# Tuning an antibody Fv against a DUF4160 protein

The target is a DUF4160 domain-containing protein from Longimicrobium, possibly just one domain of it. Its binding site spans several strands, neighboring loops and one face of a helix.

Target sequence: MPVVLREDGWKFVIYPNDHPPPHVHVRRAGGIRVKVLLPHSGESVRIVWFRDGPPLEAARAGLLVEKHADVLLAAWERIHGLP

Starting Fv: VH: QVQLKQSGAELMKPGASVKISCKATGYTFTSYLMEWVKQRPGHGLEWIGEIEPHFGERNYNEKFKGKATLTADTSSNTAYMQLSSLTSEDSAVYYCARKTFYVRSGTLIAEIDFWGQGTSVTVSS VL: DIQLTQSPASLSASVGETVTITCRASGNIYNLVAWYQQKQGKSPQLLVYNANNLRDGVPSRFSGSGSGTQYSLKINSLQPEDFGNYYCQHISNGGSTFGGGTKLELK

The two are predicted to dock like this:
Amino acid sequence: MPVVLREDGWKFVIYPNDHPPPHVHVRRAGGIRVKVLLPHSGESVRIVWFRDGPPLEAARAGLLVEKHADVLLAAWERIHGLP
Amino acid sequence: QVQLKQSGAELMKPGASVKISCKATGYTFTSYLMEWVKQRPGHGLEWIGEIEPHFGERNYNEKFKGKATLTADTSSNTAYMQLSSLTSEDSAVYYCARKTFYVRSGTLIAEIDFWGQGTSVTVSS
Amino acid sequence: DIQLTQSPASLSASVGETVTITCRASGNIYNLVAWYQQKQGKSPQLLVYNANNLRDGVPSRFSGSGSGTQYSLKINSLQPEDFGNYYCQHISNGGSTFGGGTKLELK
């Protein structure tokens, strides 16, 4: 429901009841679901888990989170307050 | 410095239950999965299951469903495994280990990079 | 479920020899393979991750290779400290599988 970003069939979801550390749920319709930690500057993108898709798709989700890290972190802070 | 400190050796009777602890220090406990592994002499390493400590989501090797129960306490940064209805086949060393996935150069990396020291469980015959 | 067949189960070798341990998967495991060394009485120690990435601090005489269903760990110019047990592992999401192990002994 609370989609904060869409790109090329990917949805980025931050739930109001999620707890720290800051993270985002990344998914494609009928496909992979990935829980990704929002990176601090200079950090590798960490994936907590992924389901319903291959490792290559999990890596793509991670790269998209990296690309949009500032926007996604701002969205997390807007929804939850400072991390 | 990442450290996983497990509880001490256990000598148990058949039919009893035992709970093994794994205290994590030196990293953010809720950012990593915790793995549990069994090692009997002559049987190598067997994966028991894993827990995601943030929400308590668990995955088990089918062989260990009903035998092992995984929990985590984020206030003490400690993961637990309970083994029930002990038999001599449960005599083994049990390890906890930390798992992560991350992306480097467009590739998914999977690591189990730090292991606890092991907990020996001996079930008397 | 993915099964791993590790071979040989045991191996005798002399210092200075080159040895290779293999790990065959029942299906594609996408290079999500780790190799561990375990000395008696100690926890497993990660040597190689993602099939061919050497963990920092591991001597360069160790190397991993492979793709698809076939993977190998090679130890060039074997040293006395290299004797012990070796395991391959497939690391997946929500699951994991170990090979049966290889005992590397001094001839």

HC and LC denote the antibody's heavy and light chains, and residues without either label belong to the target. Numbering runs sequentially along each chain. All structures and outcomes here are computational predictions, not experimental measurements.

At the outset, HC CDR3 lies along the stretch from Val45 to Phe50 and reaches the helix at Ala59 and Leu63. HC CDR2 meets the loop from His19 to Pro21, while the LC touches Phe50 and Pro55.

## Around Arg46 and the helix

The first step combines HC V103Y and T107S, and the design ranks lower than the start. HC Tyr103 keeps the valine's backbone hydrogen bond to Val45 and spreads beyond Ala59 and Leu63 to Gly62 and Glu66. HC 107 only grazes Ala59 either way. The ring may be too bulky against the helix, although the mutations are not separated.

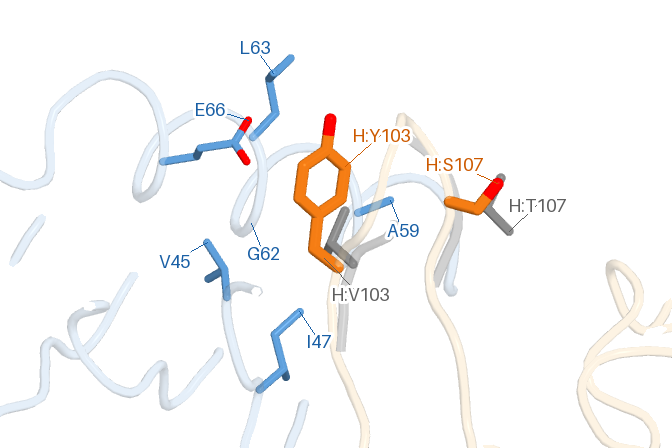
HC V103Y and T107S near Val45, Ala59, Leu63 and Glu66, with old side chains gray, new ones orange and target residues blue. The close-ups each come from a single predicted structure, whose polar contacts are dashed; the text counts only contacts that most of the models share.

HC Y102F leaves predicted binding essentially unchanged. Either ring rests against Arg46, so the hydroxyl appears dispensable. The starting design remains the current lead.

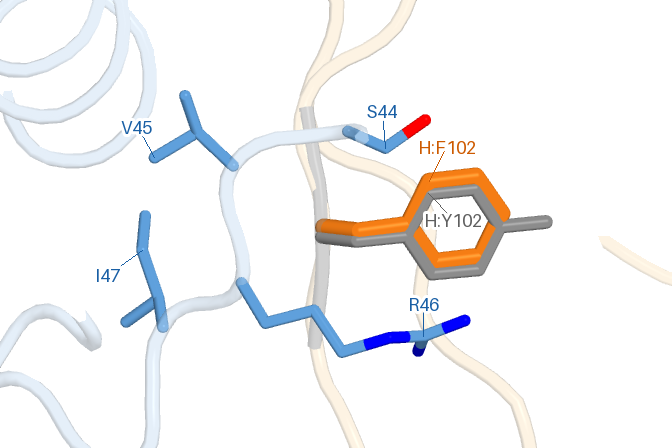
HC Y102F beside Ser44, Val45 and Arg46.

Together, HC T30G and Y32F are predicted to stabilize the complex, and both are carried forward. In CDR1, HC Gly30 gives up a marginal contact with Pro21, while HC Phe32 lies against Arg46 as the tyrosine did. These contacts offer no clear reason for the gain.

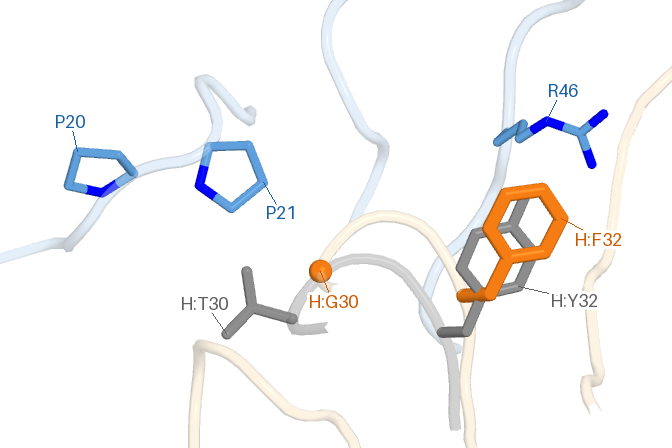
HC T30G and Y32F with Pro20, Pro21 and Arg46.

## The Phe50 patch and CDR3

Pairing the reversion HC F32Y with L108M gives a far poorer predicted binder. HC 32 stays against Arg46, and HC Met108 adds Ile47 and Ala58 to the leucine's contacts with Phe50 and Pro55. Since the start accommodates HC Tyr32, I suspect the methionine: a compact, branched leucine may fit this hydrophobic patch better.

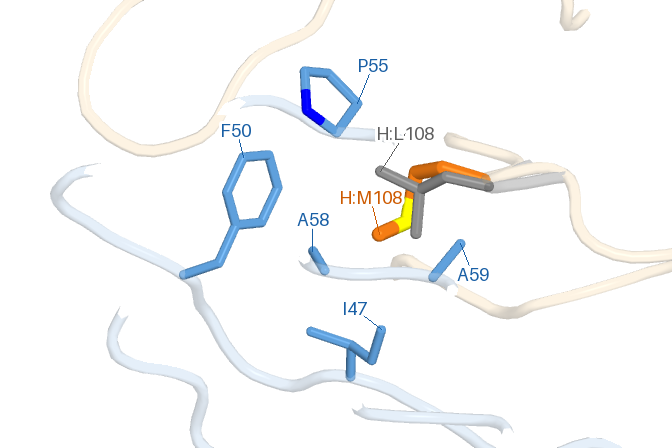
HC L108M among Ile47, Phe50, Pro55 and Ala58.

With HC F101Y, the ranking hardly moves, and the current lead stands. Tyrosine preserves the backbone hydrogen bond to Ile47 and the packing against Ile47 and Phe50, and its hydroxyl finds no evident partner.

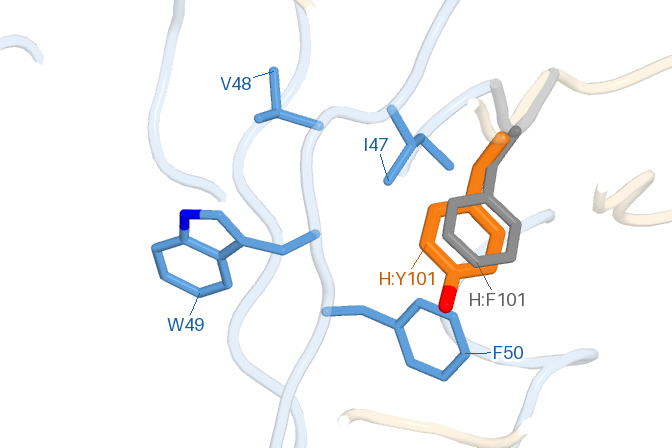
HC F101Y next to Ile47 and Phe50.

The next step brings HC F101M, HC G106F and LC N93S, a set favored by the calculation that becomes the current lead. HC Met101 retains the ring's contacts, and HC Phe106 settles against Leu63, which glycine only skimmed. LC Ser93 loses the asparagine's contact with Trp49 but keeps its hydrogen bond to the Phe50 backbone and adds one to Arg51. Any of these could contribute.

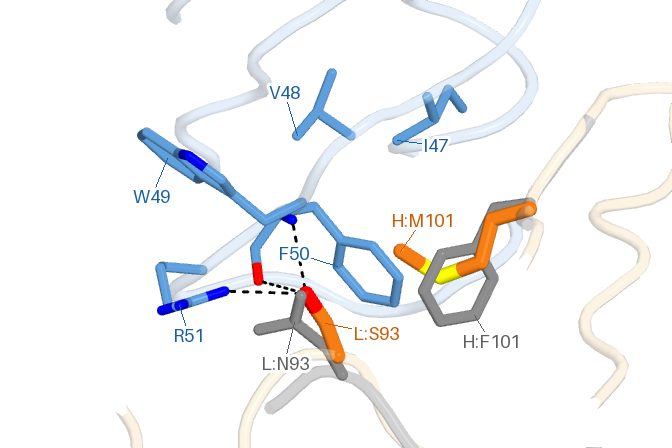
HC F101M and LC N93S along Ile47, Trp49, Phe50 and Arg51.

Reverting one of them, with HC F106G, makes no real difference to the ranking. The packing against Leu63 largely disappears at no apparent cost, which points to HC Met101, LC Ser93 or both as the source of the previous gain. HC Phe106 stays in the current lead.

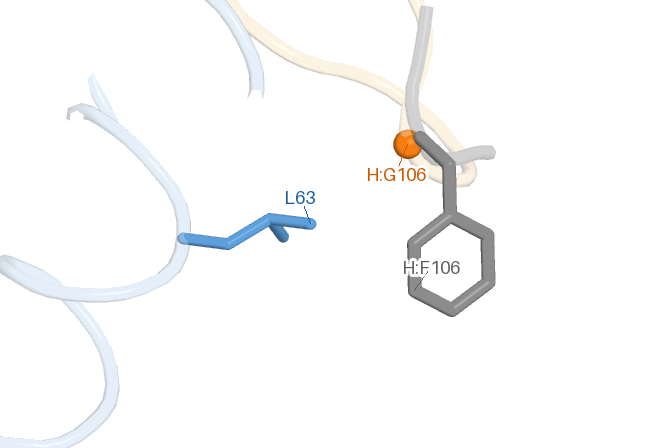
HC F106G beside Leu63.

HC S31Q, Y102F and L108W together are strongly disfavored by the calculation. The model cannot place this antibody reliably, so there are no new contacts to read. HC Ser31 had sat loosely near Pro21, Leu37 and Arg46, and Y102F was neutral earlier. A tryptophan crowding the leucine's place against Phe50 and Pro55 is a plausible but unproven cause.

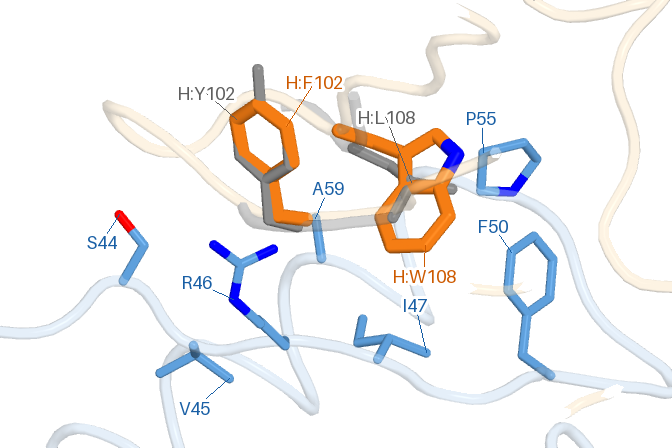
HC L108W and Y102F with Ser44, Arg46, Phe50 and Pro55.

## The LC edge at Pro55 and Arg51

LC Y30M ranks about level with the current lead and is not kept. The tyrosine lay against Pro55, whereas methionine finds no consistent partner. Either that contact matters little or changes elsewhere compensate, such as a new salt bridge from HC Glu50 to Arg51.

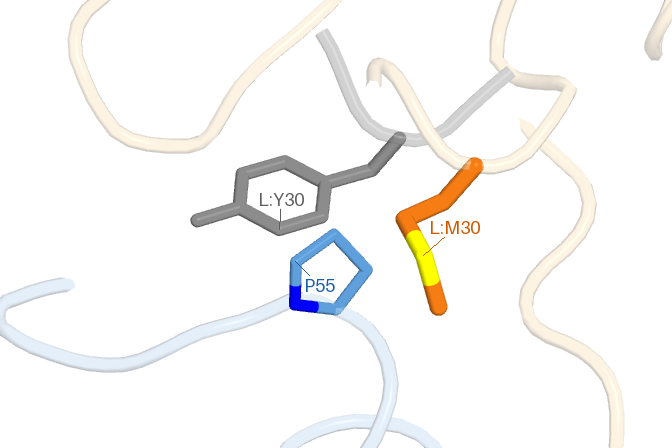
LC Y30M near Pro55.

Predicted binding is weaker with HC G30T and LC S93T. The restored HC Thr30 only brushes Pro20 and Pro21. LC Thr93 still bonds to the Phe50 backbone but loses the hydrogen bond to Arg51, perhaps because its methyl group constrains the hydroxyl. Either mutation could be responsible.

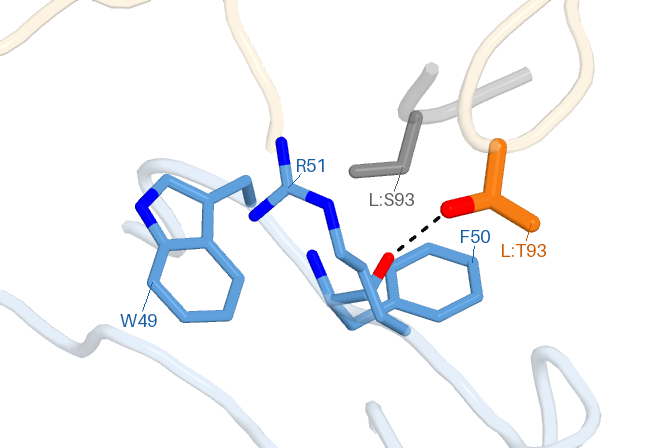
LC S93T beside Trp49, Phe50 and Arg51.

On its own, LC S93R is predicted to destabilize the complex severely. Arginine still touches Phe50 but makes neither the serine's hydrogen bond to that backbone nor its bond to Arg51. It also brings positive charge near Arg51. This is the most direct evidence that the position needs a short, polar side chain.

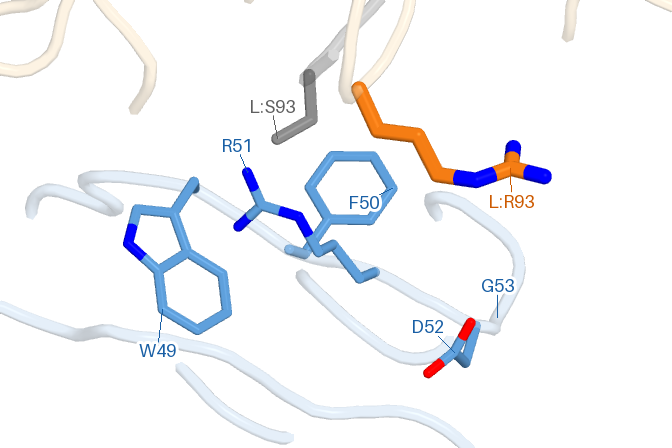
LC S93R with Phe50, Arg51 and Asp52.

The acidic pair HC Y102D and LC S93D ranks far lower. Each aspartate sits near a target arginine, yet neither forms a salt bridge. HC Asp102 gives up the ring's packing against Ser44 and Arg46. LC Asp93 bonds to Arg51 through its own backbone but loses the bond to Phe50, as might be expected of a carboxylate that cannot donate a hydrogen bond.

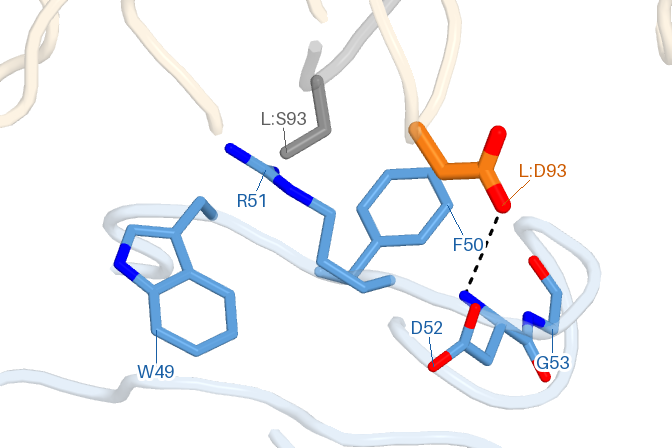
LC S93D with Phe50, Arg51 and Asp52.

HC S31D with LC S93M also makes a poorer predicted binder. HC Asp31 turns a loose approach into contact with Leu37 and a salt bridge to Arg46. LC Met93, however, trades the serine's hydrogen bonds for nonpolar contact with Trp49 and Phe50, and HC Glu52 loses its salt bridge to Lys35. Those losses may outweigh any benefit from the aspartate.

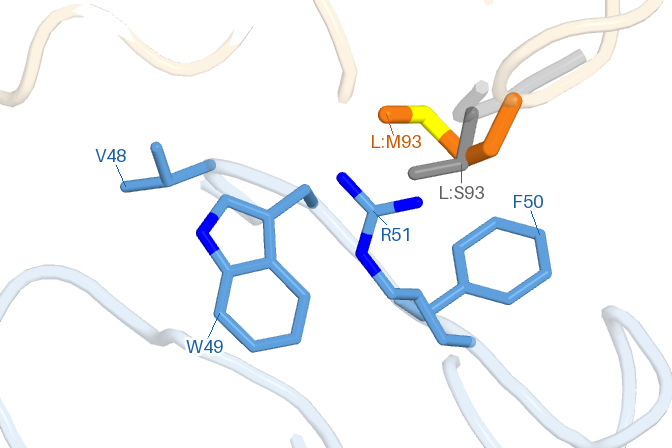
LC S93M against Trp49, Phe50 and Arg51.

## The His19 loop and the Phe50 patch

In CDR2, HC H54G is predicted to stabilize the complex and joins the current lead. By this stage the histidine makes only glancing contact with Pro20. Glycine instead hydrogen-bonds to His19 through its backbone, and neighboring HC Phe55 gains contact with Pro21 and His23. Removing the side chain probably lets the loops nest more closely.

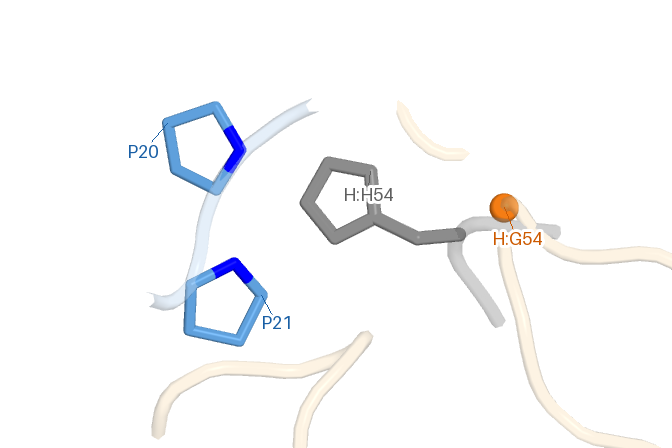
HC H54G beside Pro20 and Pro21.

The calculation heavily disfavors HC L108W combined with LC S93Y, and no trustworthy binding geometry emerges. Both mutations put large rings where smaller residues met Phe50. Crowding there would fit the earlier result with HC Trp108, though neither ring is tested alone.

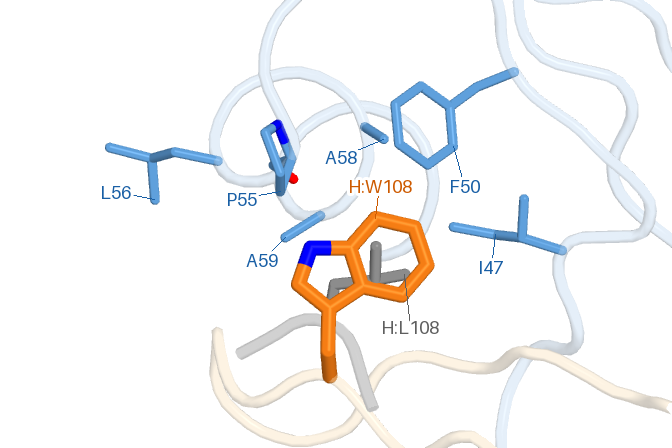
HC L108W with Ile47, Phe50, Pro55 and Ala59.

Predicted binding is much weaker with HC G54R, T100A and T107I. HC Arg54 touches His19 and Pro20 and bonds to the Pro20 backbone, but the glycine's bond to His19 is gone, as is the contact between HC Phe55 and Pro21. HC Ala100 loses a faint contact with Arg46, and HC 107 remains peripheral at Ala59. Renewed bulk at HC 54 may hold the loops apart, although the other mutations could share the cost.

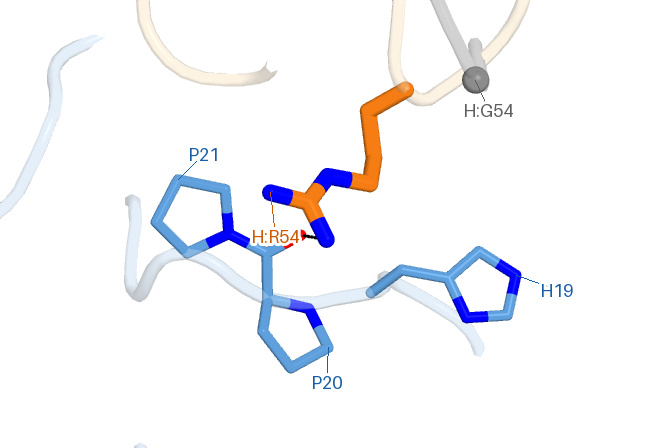
HC G54R against His19, Pro20 and Pro21.

## What the target asks of a binder

The best design carries HC T30G, Y32F, H54G, F101M and G106F with LC N93S. It ranks far higher than the start, and its interface is modelled with confidence.

Final Fv: VH: QVQLKQSGAELMKPGASVKISCKATGYTFGSFLMEWVKQRPGHGLEWIGEIEPGFGERNYNEKFKGKATLTADTSSNTAYMQLSSLTSEDSAVYYCARKTMYVRSFTLIAEIDFWGQGTSVTVSS VL: DIQLTQSPASLSASVGETVTITCRASGNIYNLVAWYQQKQGKSPQLLVYNANNLRDGVPSRFSGSGSGTQYSLKINSLQPEDFGNYYCQHISSGGSTFGGGTKLELK

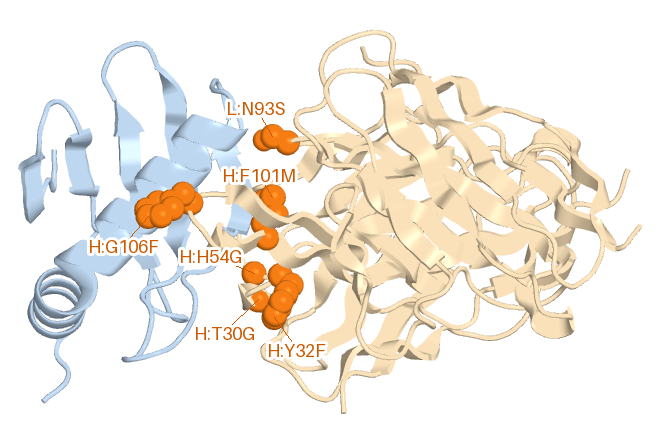
The final complex, with the target pale blue, the binder pale orange and side chains that differ from the start as orange spheres.

The predictions favor an HC CDR3 that pairs its backbone with Ile47 and Val45, through HC 101 and 103. Around it, they favor moderately sized hydrophobic residues: methionine at HC 101, valine at HC 103 against the helix, and leucine at HC 108 against Phe50 and Pro55. Arg46 is covered by aromatic rings at HC 32 and 102, neither of which seems to need a hydroxyl. HC 106 and LC 30 tolerate the alternatives tried.

The clearest predicted preferences are for small residues. Serine at LC 93 bonds to both the Phe50 backbone and Arg51, and glycine at HC 54 accompanies a close fit of HC Phe55 against the His19 loop. HC Glu52 and Glu57, never varied, supply salt bridges to Lys35 and Arg51.

The calculations argue against larger or charged residues at LC 93. More tentatively, since these came in combinations, they disfavor extra bulk at HC 54, 103 and 108 and an aspartate in place of the ring at HC 102.